# Fitting a minibinder to RuvC

How can a small protein cover a patch of greasy side chains while accommodating the positive charges at its border? That is the problem posed by this site on bacterial RuvC, the crossover junction endodeoxyribonuclease. Methionines, valines and other nonpolar residues lie beside arginines, which need water or polar partners.

The structures and binding changes here are a computational model's predictions, not observations.

Target sequence: MIILGVDPGSLRTGYGAIETDGRRHRLLEMGTFAPSPRLELPLRLRAIHAGLAKVIARLRPDVLAVEDVFHAANARSALVLGHVRGVVLLAGADAGLAVSAFPPATVKVQVTGFGRAEKAQVAMMVSRILALEEQASGDAADALAVALCHAHLSAVARPAS

Starting binder, 69 residues: MTELERRDREKDRQMAEVIRRYAENPAIALEAVREARRIVGKRPTLEQYRQFFRLAMEAGYDPEAILNE

Co-folded model of the target and the binder:
């Protein structure tokens, strides 16, 4: 099973794709979309959509896993974040992907097993589970964490028989 | 069952035993965390790593510091 995780952001959107059997996971690809903030919003959204569409076409994932938007303190950028998330969901729907969404707290608990883990600890676990040779960018690490969260929850939900 | 699956199940049993021993005797905290570290090894499953991480945090140790010993 191939899972594409996406961490939508107002300036930077992280993505990370893994191949999984439910217990063991392998990095396929990771990266970040960061179109110039000087571009008008429609052009920035187009760039994100086009980038994701290329990743989806290349990797043929079974699932798109996305983090829920949840930042009350980000009022001014919250609208832009909502637009980016909508574009991400559209790219998945156009490709016929199954979509899953997770609150940030759920992603953290499912990846680390510990509800009060720090962001840096989540990134550390992502790097070690996927045997990353270089530290992933924060955006890519967050996207990979979303993918791992889906992989873990899917494995727990399926009986062994 | 594959050989990899058998090895992972044995590690899961070993990890559960370490966690049980710590729960029964918290005084062995560092010993338990170091044993859990040895069990996870180089290429752990996500679940093996989650159990190590949780054990270390609950015992008051930095998981990264233990991993780098």

The binder's helix 3 lies across the target's Q110 to F114 stretch, M125, I129 and H152. Helix 1 faces the target's R23 and R24 loop, and helix 4 meets its M124 and R128. Each mutant is compared with the parent, the best design so far. Mutations are always in the binder.

## 1. Y22->I and A59->G

Do Y22->I and A59->G make this a better binder?

Prediction: No, a far worse one.

Neither Y22 in helix 1 nor A59 in helix 3 keeps in contact with RuvC, yet the mutant cannot be placed reliably. Contacts do not explain this. Glycine and branched isoleucine may unsettle the binder's own helices.

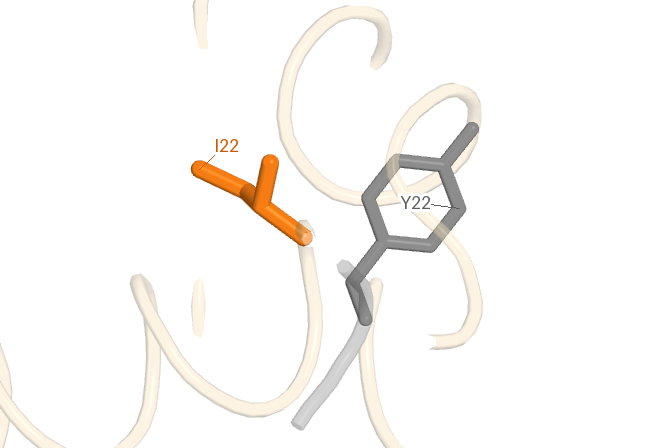
Y22->I overlaid on the parent's pose, with no target residue near enough to draw; close-ups show old side chains in gray, new ones in orange and target residues in blue. Dashes in these pictures mark polar contacts in a single prediction; a bond that most other predictions lack is treated as absent in the text.

## 2. D8->N and L46->V

Relative to the parent, is the D8->N, L46->V mutant a tighter or a looser binder?

Prediction: Much looser.

In the parent, D8 in helix 1 forms a salt bridge with the target's R24, and L46 in helix 3 rests against its I129 and H152. The mutant has no dependable binding mode. Asparagine lacks the charge and valine has less reach, so either could be responsible.

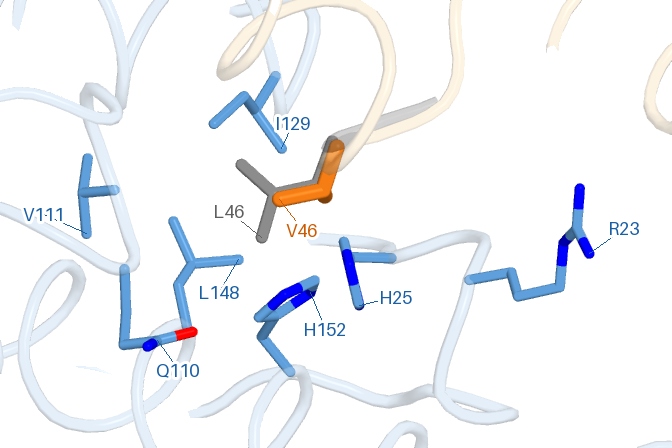
L46->V among target residues including V111, I129 and H152.

## 3. E64->K and L67->I

Which way do E64->K and L67->I shift affinity?

Prediction: Downward; affinity likely drops.

Both helix 4 positions keep their target partners, M124 for position 64 and R128 for position 67. However, the binder's Y49 loses its hydrogen bond to R128, and its R50 leaves the target's G113. Added positive charge near R128, or isoleucine's different shape, may disturb the fit.

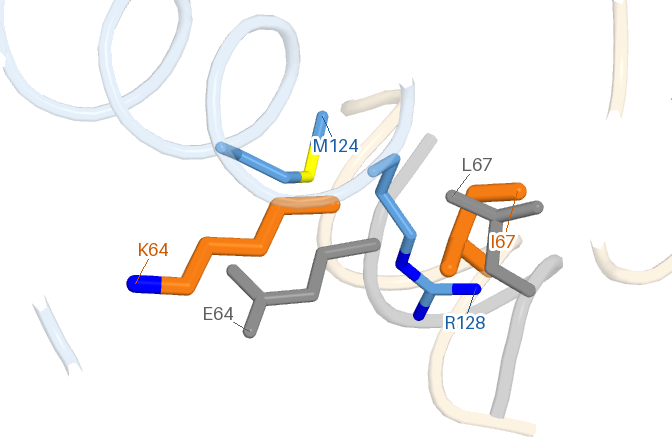
L67->I and E64->K beside the target's M124 and R128.

## 4. F53->V and M57->A

Do F53->V and M57->A improve binding?

Prediction: No, they weaken it greatly.

The parent's F53, in helix 3, nestles among the target's T112, F114, A117, Q121, M124 and M125. One turn along, M57 covers F114 and Q121. The mutant's position is uncertain, plausibly because the smaller side chains leave this largely nonpolar surface unfilled.

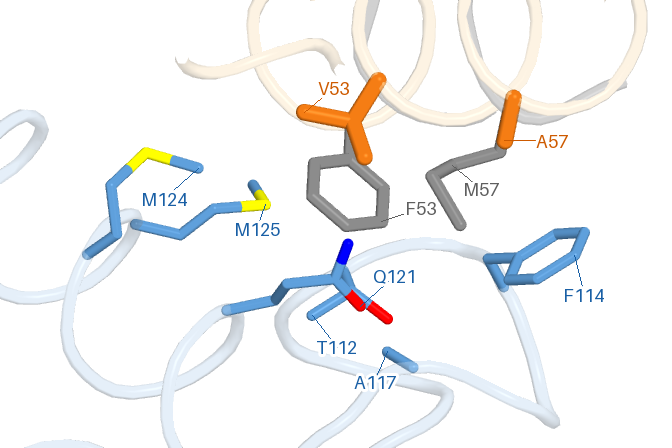
F53->V and M57->A overlaid on the parent's pose, near the target's F114, Q121 and M125.

## 5. R43->L and Y49->D

Does the R43->L, Y49->D mutant hold RuvC more tightly or more loosely?

Prediction: Far more loosely.

The parent's loop residue R43 hydrogen-bonds through its backbone to the target's R24. Y49, in helix 3, lies over the target's M125, R128 and I129 and hydrogen-bonds to R128. No trustworthy complex emerges for the mutant. Aspartate could pair with arginine, but probably cannot replace a ring against methionine and isoleucine.

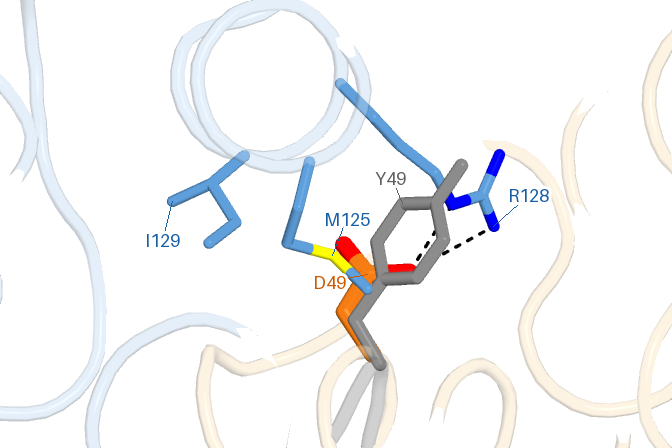
Y49->D facing the target's M125, R128 and I129.

## 6. T45->V and F53->G

In which direction do T45->V and F53->G move affinity?

Prediction: Steeply downward.

T45, in the loop before helix 3, leans on the target's R24 in the parent. Valine is similar in size, whereas glycine removes the whole F53 side chain and favors helices poorly. That makes F53->G the likelier reason the mutant finds no clear placement.

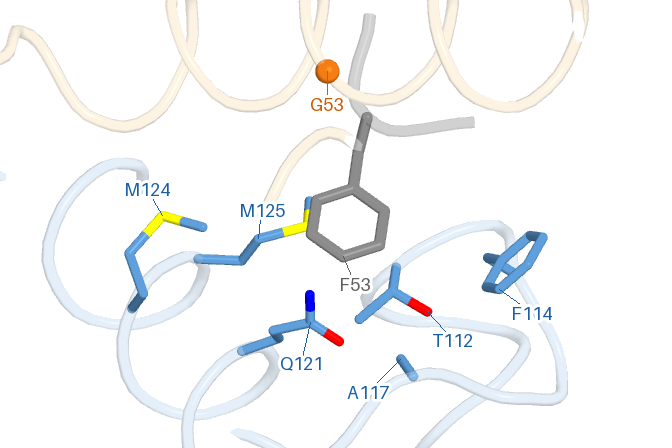
F53->G overlaid on the parent's pose, by the target's T112, F114 and M125.

## 7. R43->M and F53->M

Do R43->M and F53->M make a better binder?

Prediction: No, a much poorer one.

Again the bound arrangement is unresolved. Methionine keeps position 53 large and nonpolar, but a flexible chain may not fill the space by the target's F114 and M125 as a flat ring does. The loop mutation beside R24 could also contribute.

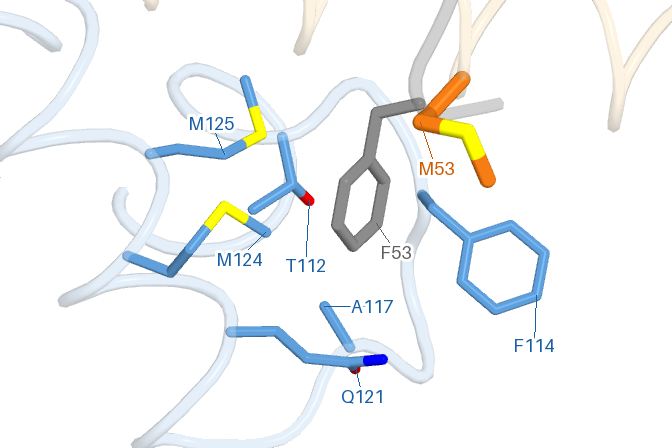
F53->M overlaid on the parent's pose, near the target's F114, M124 and M125.

## 8. R43->Y and F53->V

Is the R43->Y, F53->V mutant tighter or looser than the parent?

Prediction: Looser by a wide margin.

This mutant keeps M57 yet still cannot be positioned with confidence, and a ring in the loop does not compensate. Every replacement of F53 so far fares badly, suggesting that its pocket favors phenylalanine, although each comes with a second mutation.

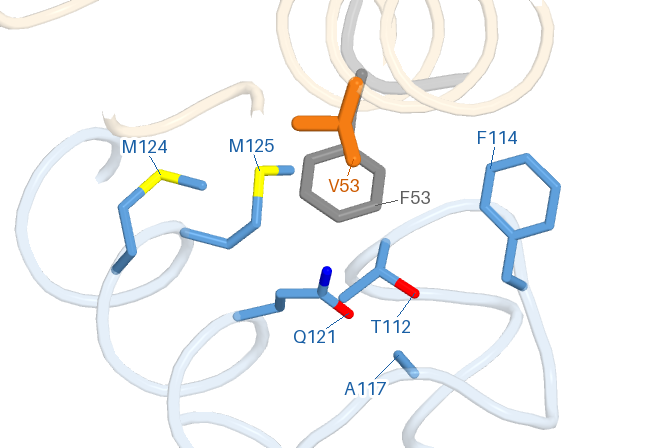
F53->V amid the target's T112, F114, A117, Q121, M124 and M125.

## 9. R54->Q and M57->F

Which way does affinity go with R54->Q and M57->F?

Prediction: Sharply down.

In the parent's helix 3, R54 only grazes the target's T112 and G113, while M57 meets F114 and Q121. The mutant has no convincing docked position. A rigid ring may crowd F114 where methionine can bend, or R54 may matter more than its light contact suggests.

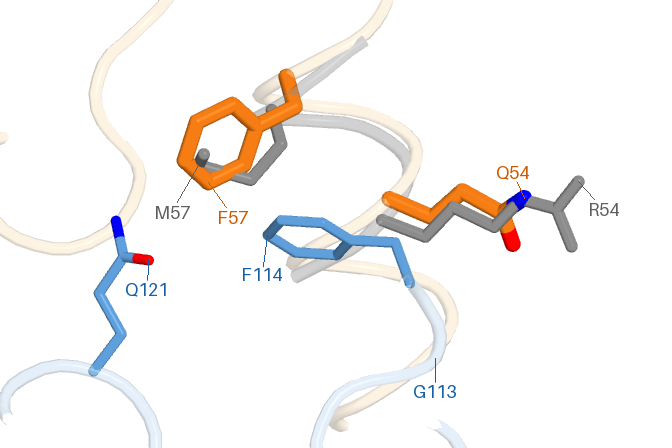
M57->F and R54->Q near the target's G113, F114 and Q121.

## 10. D8->N and R54->L

Do D8->N and R54->L strengthen binding?

Prediction: No, it becomes far weaker.

These mutations remove the charge that pairs with the target's R24 and the arginine bordering T112 and G113. How the mutant would sit is unclear. Both D8->N mutants fare badly, consistent with a useful salt bridge, but so do both R54 mutants, so the blame cannot be assigned.

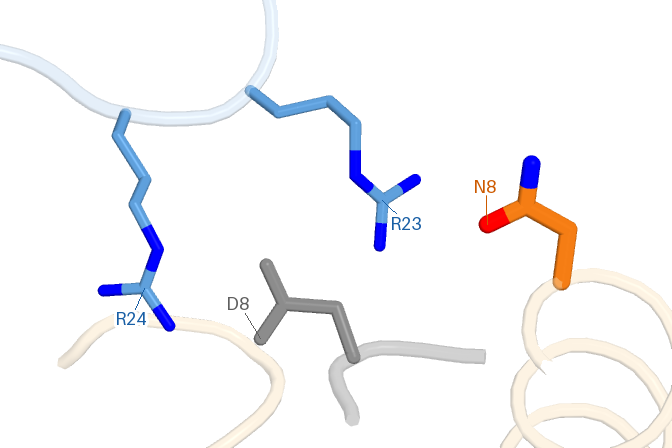
D8->N overlaid on the parent's pose, beside the target's R23 and R24.

## 11. K11->Y and L46->F

Is the K11->Y, L46->F mutant a tighter or a looser binder?

Prediction: Tighter. It becomes the parent.

Position 11 in helix 1 has no lasting target contact before or after. F46 keeps leucine's partners, I129 and H152, and also reaches the target's H25, V111 and L148. Fuller occupation of this pocket is the likely benefit, though K11->Y is not tested separately.

The binder's D8 also gains contact with the target's R23, including a backbone hydrogen bond. Its L4 and T45 leave R24, and R43 loses its backbone bond to R24 while the two positive charges come close.

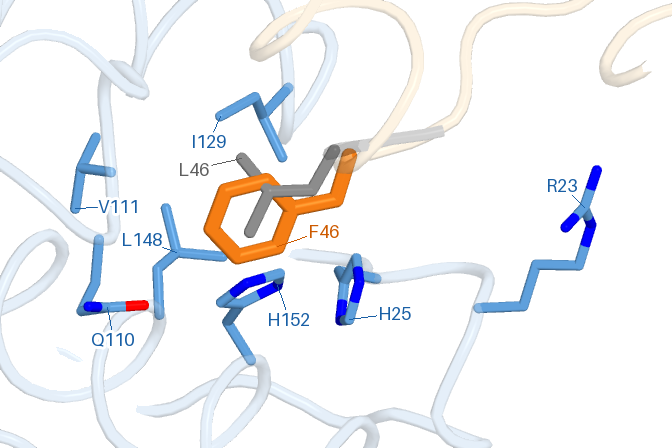
L46->F surrounded by the target's H25, V111, I129, L148 and H152.

## 12. R7->E and Y22->S

In which direction do R7->E and Y22->S shift affinity?

Prediction: Downward.

Neither helix 1 position engages RuvC steadily in either design, so the effect seems indirect. The binder's D8 loses its hold on the target's R23, and Y49 slips off M125. There are gains too: R43 and F46 make backbone hydrogen bonds to the target's R24 and R23, respectively, and R50 meets Q110. As with the earlier Y22 mutant, the binder's own fold may suffer.

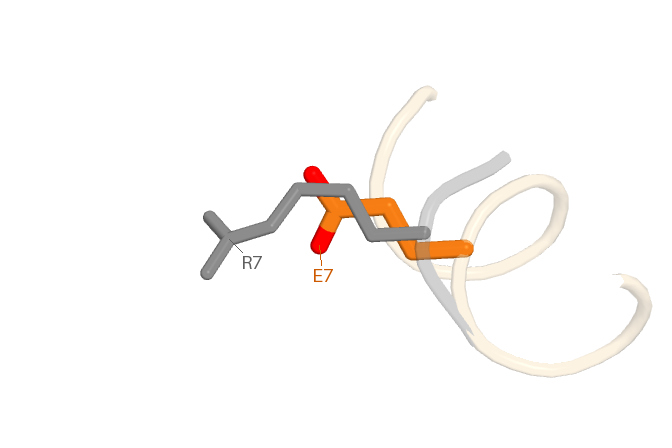
R7->E, with no target residue close enough to be drawn.

## 13. R43->H and Q48->L

Do R43->H and Q48->L make this a better binder?

Prediction: Yes, they do. Both are carried forward.

Mostly neutral H43 just brushes the target's R24, where arginine set like charges together. Q48 in helix 3 skims the target's R23, while L48 makes no regular contact. Relief of repulsion is a plausible reason, and the earlier R43 mutants do not rule it out, since each also loses Y49 or F53.

Elsewhere, the binder's L4 returns to R24 and R50 meets Q110. Backbone hydrogen bonds from D8 to R23 and P44 to R24 disappear, as does T45's contact with R23.

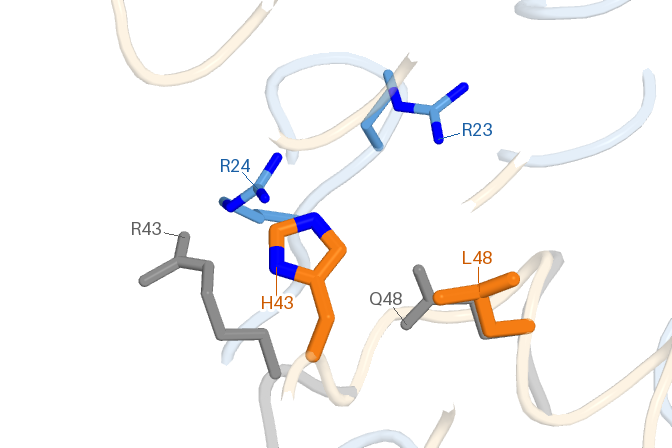
R43->H and Q48->L next to the target's R23 and R24.

## 14. F46->T and N68->W

Does the F46->T, N68->W mutant bind more tightly or more loosely?

Prediction: Much more loosely.

T46 hydrogen-bonds to the target's H25 and still touches I129, but no longer reaches V111, L148 or H152. In helix 4, N68's hydrogen bond to the target's R128 gives way to a glancing tryptophan contact. One new polar bond apparently cannot repay both losses.

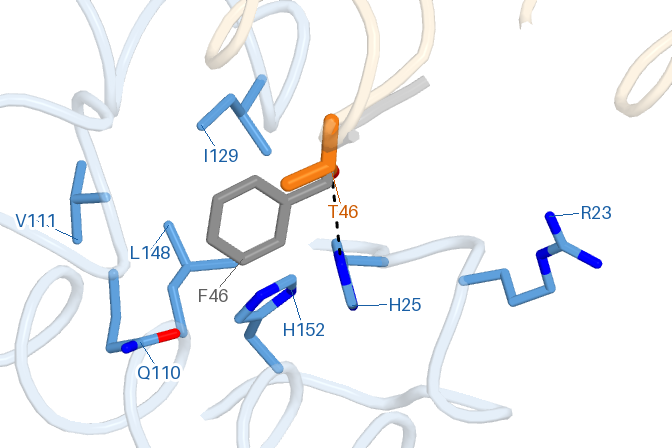
F46->T with the target's H25, V111, I129, L148 and H152.

## 15. R50->K and E64->K

Which way do R50->K and E64->K move affinity?

Prediction: Far downward.

R50 in helix 3 hydrogen-bonds to the target's H152 and Q110 backbone. Lysine keeps the H152 bond and T112 contact and picks up G113, but loses Q110 and V111, even as the binder's F46 gains Q110. Arginine's broad, flat tip probably spans this site better. K64 still touches the target's M124 but may share the blame, as both mutants carrying it rank lower.

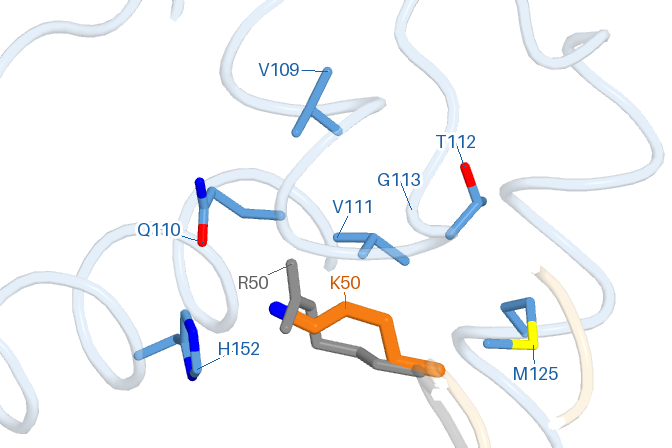
R50->K near the target's Q110, V111, T112, G113 and H152.

## 16. D12->G and E58->V

Do D12->G and E58->V improve binding?

Prediction: Yes. This mutant becomes the parent.

D12 in helix 1 pairs with the target's R23 in the starting design, but has no persistent contact in the parent, and neither does G12. Position 58 in helix 3 only skirts the target's F114 as either residue. The contacts leave the gain unexplained.

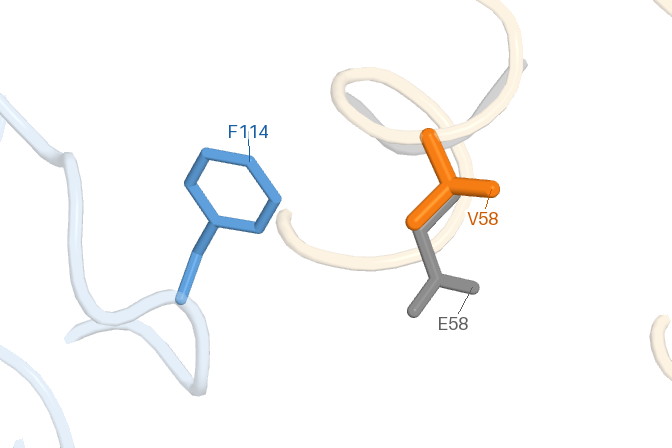
E58->V beside the target's F114.

## The resulting design

The best design carries K11->Y, D12->G, R43->H, L46->F, Q48->L and E58->V. It is predicted to bind far better than the start, with a confidently modelled interface.

Final sequence: MTELERRDREYGRQMAEVIRRYAENPAIALEAVREARRIVGKHPTFELYRQFFRLAMVAGYDPEAILNE

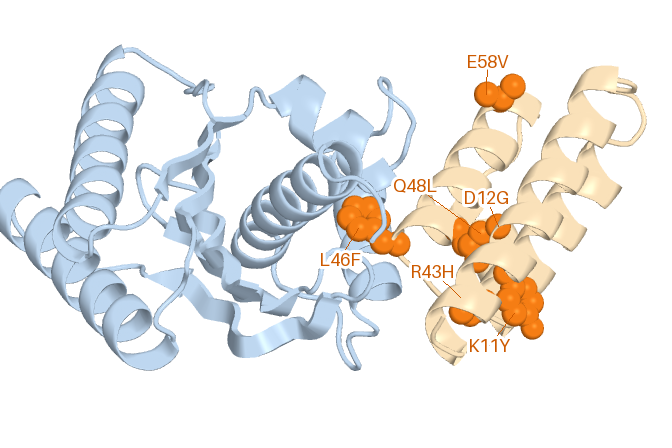
The final complex, with the target pale blue, the binder pale orange and side chains that differ from the start as orange spheres.

## What RuvC wants from a binder

Because the mutations come in pairs, preferences at single positions are inferences. The predictions favor an aromatic face on binder helix 3: F46 in the pocket lined by the target's H25, V111, I129, L148 and H152, Y49 across M125, R128 and I129, and F53 among T112, F114, M124 and M125. Alongside them, they favor R50 bonding to the target's H152 and Q110 backbone, R54 by G113, and flexible M57 against F114.

At the rim, the favored design gives the target's arginines acidic or polar partners: E5 for R23, D8 for R24 and N68 for R128. Its L4 and L67 lie against R24 and R128, and E64 against M124.

The predictions discourage replacing the rings at binder positions 46, 49 and 53 with smaller or nonaromatic residues, placing lysine at 50 or 64, and setting positive charge beside the target's R24. They also suggest care with residues away from the interface, such as Y22, which may support the binder's fold.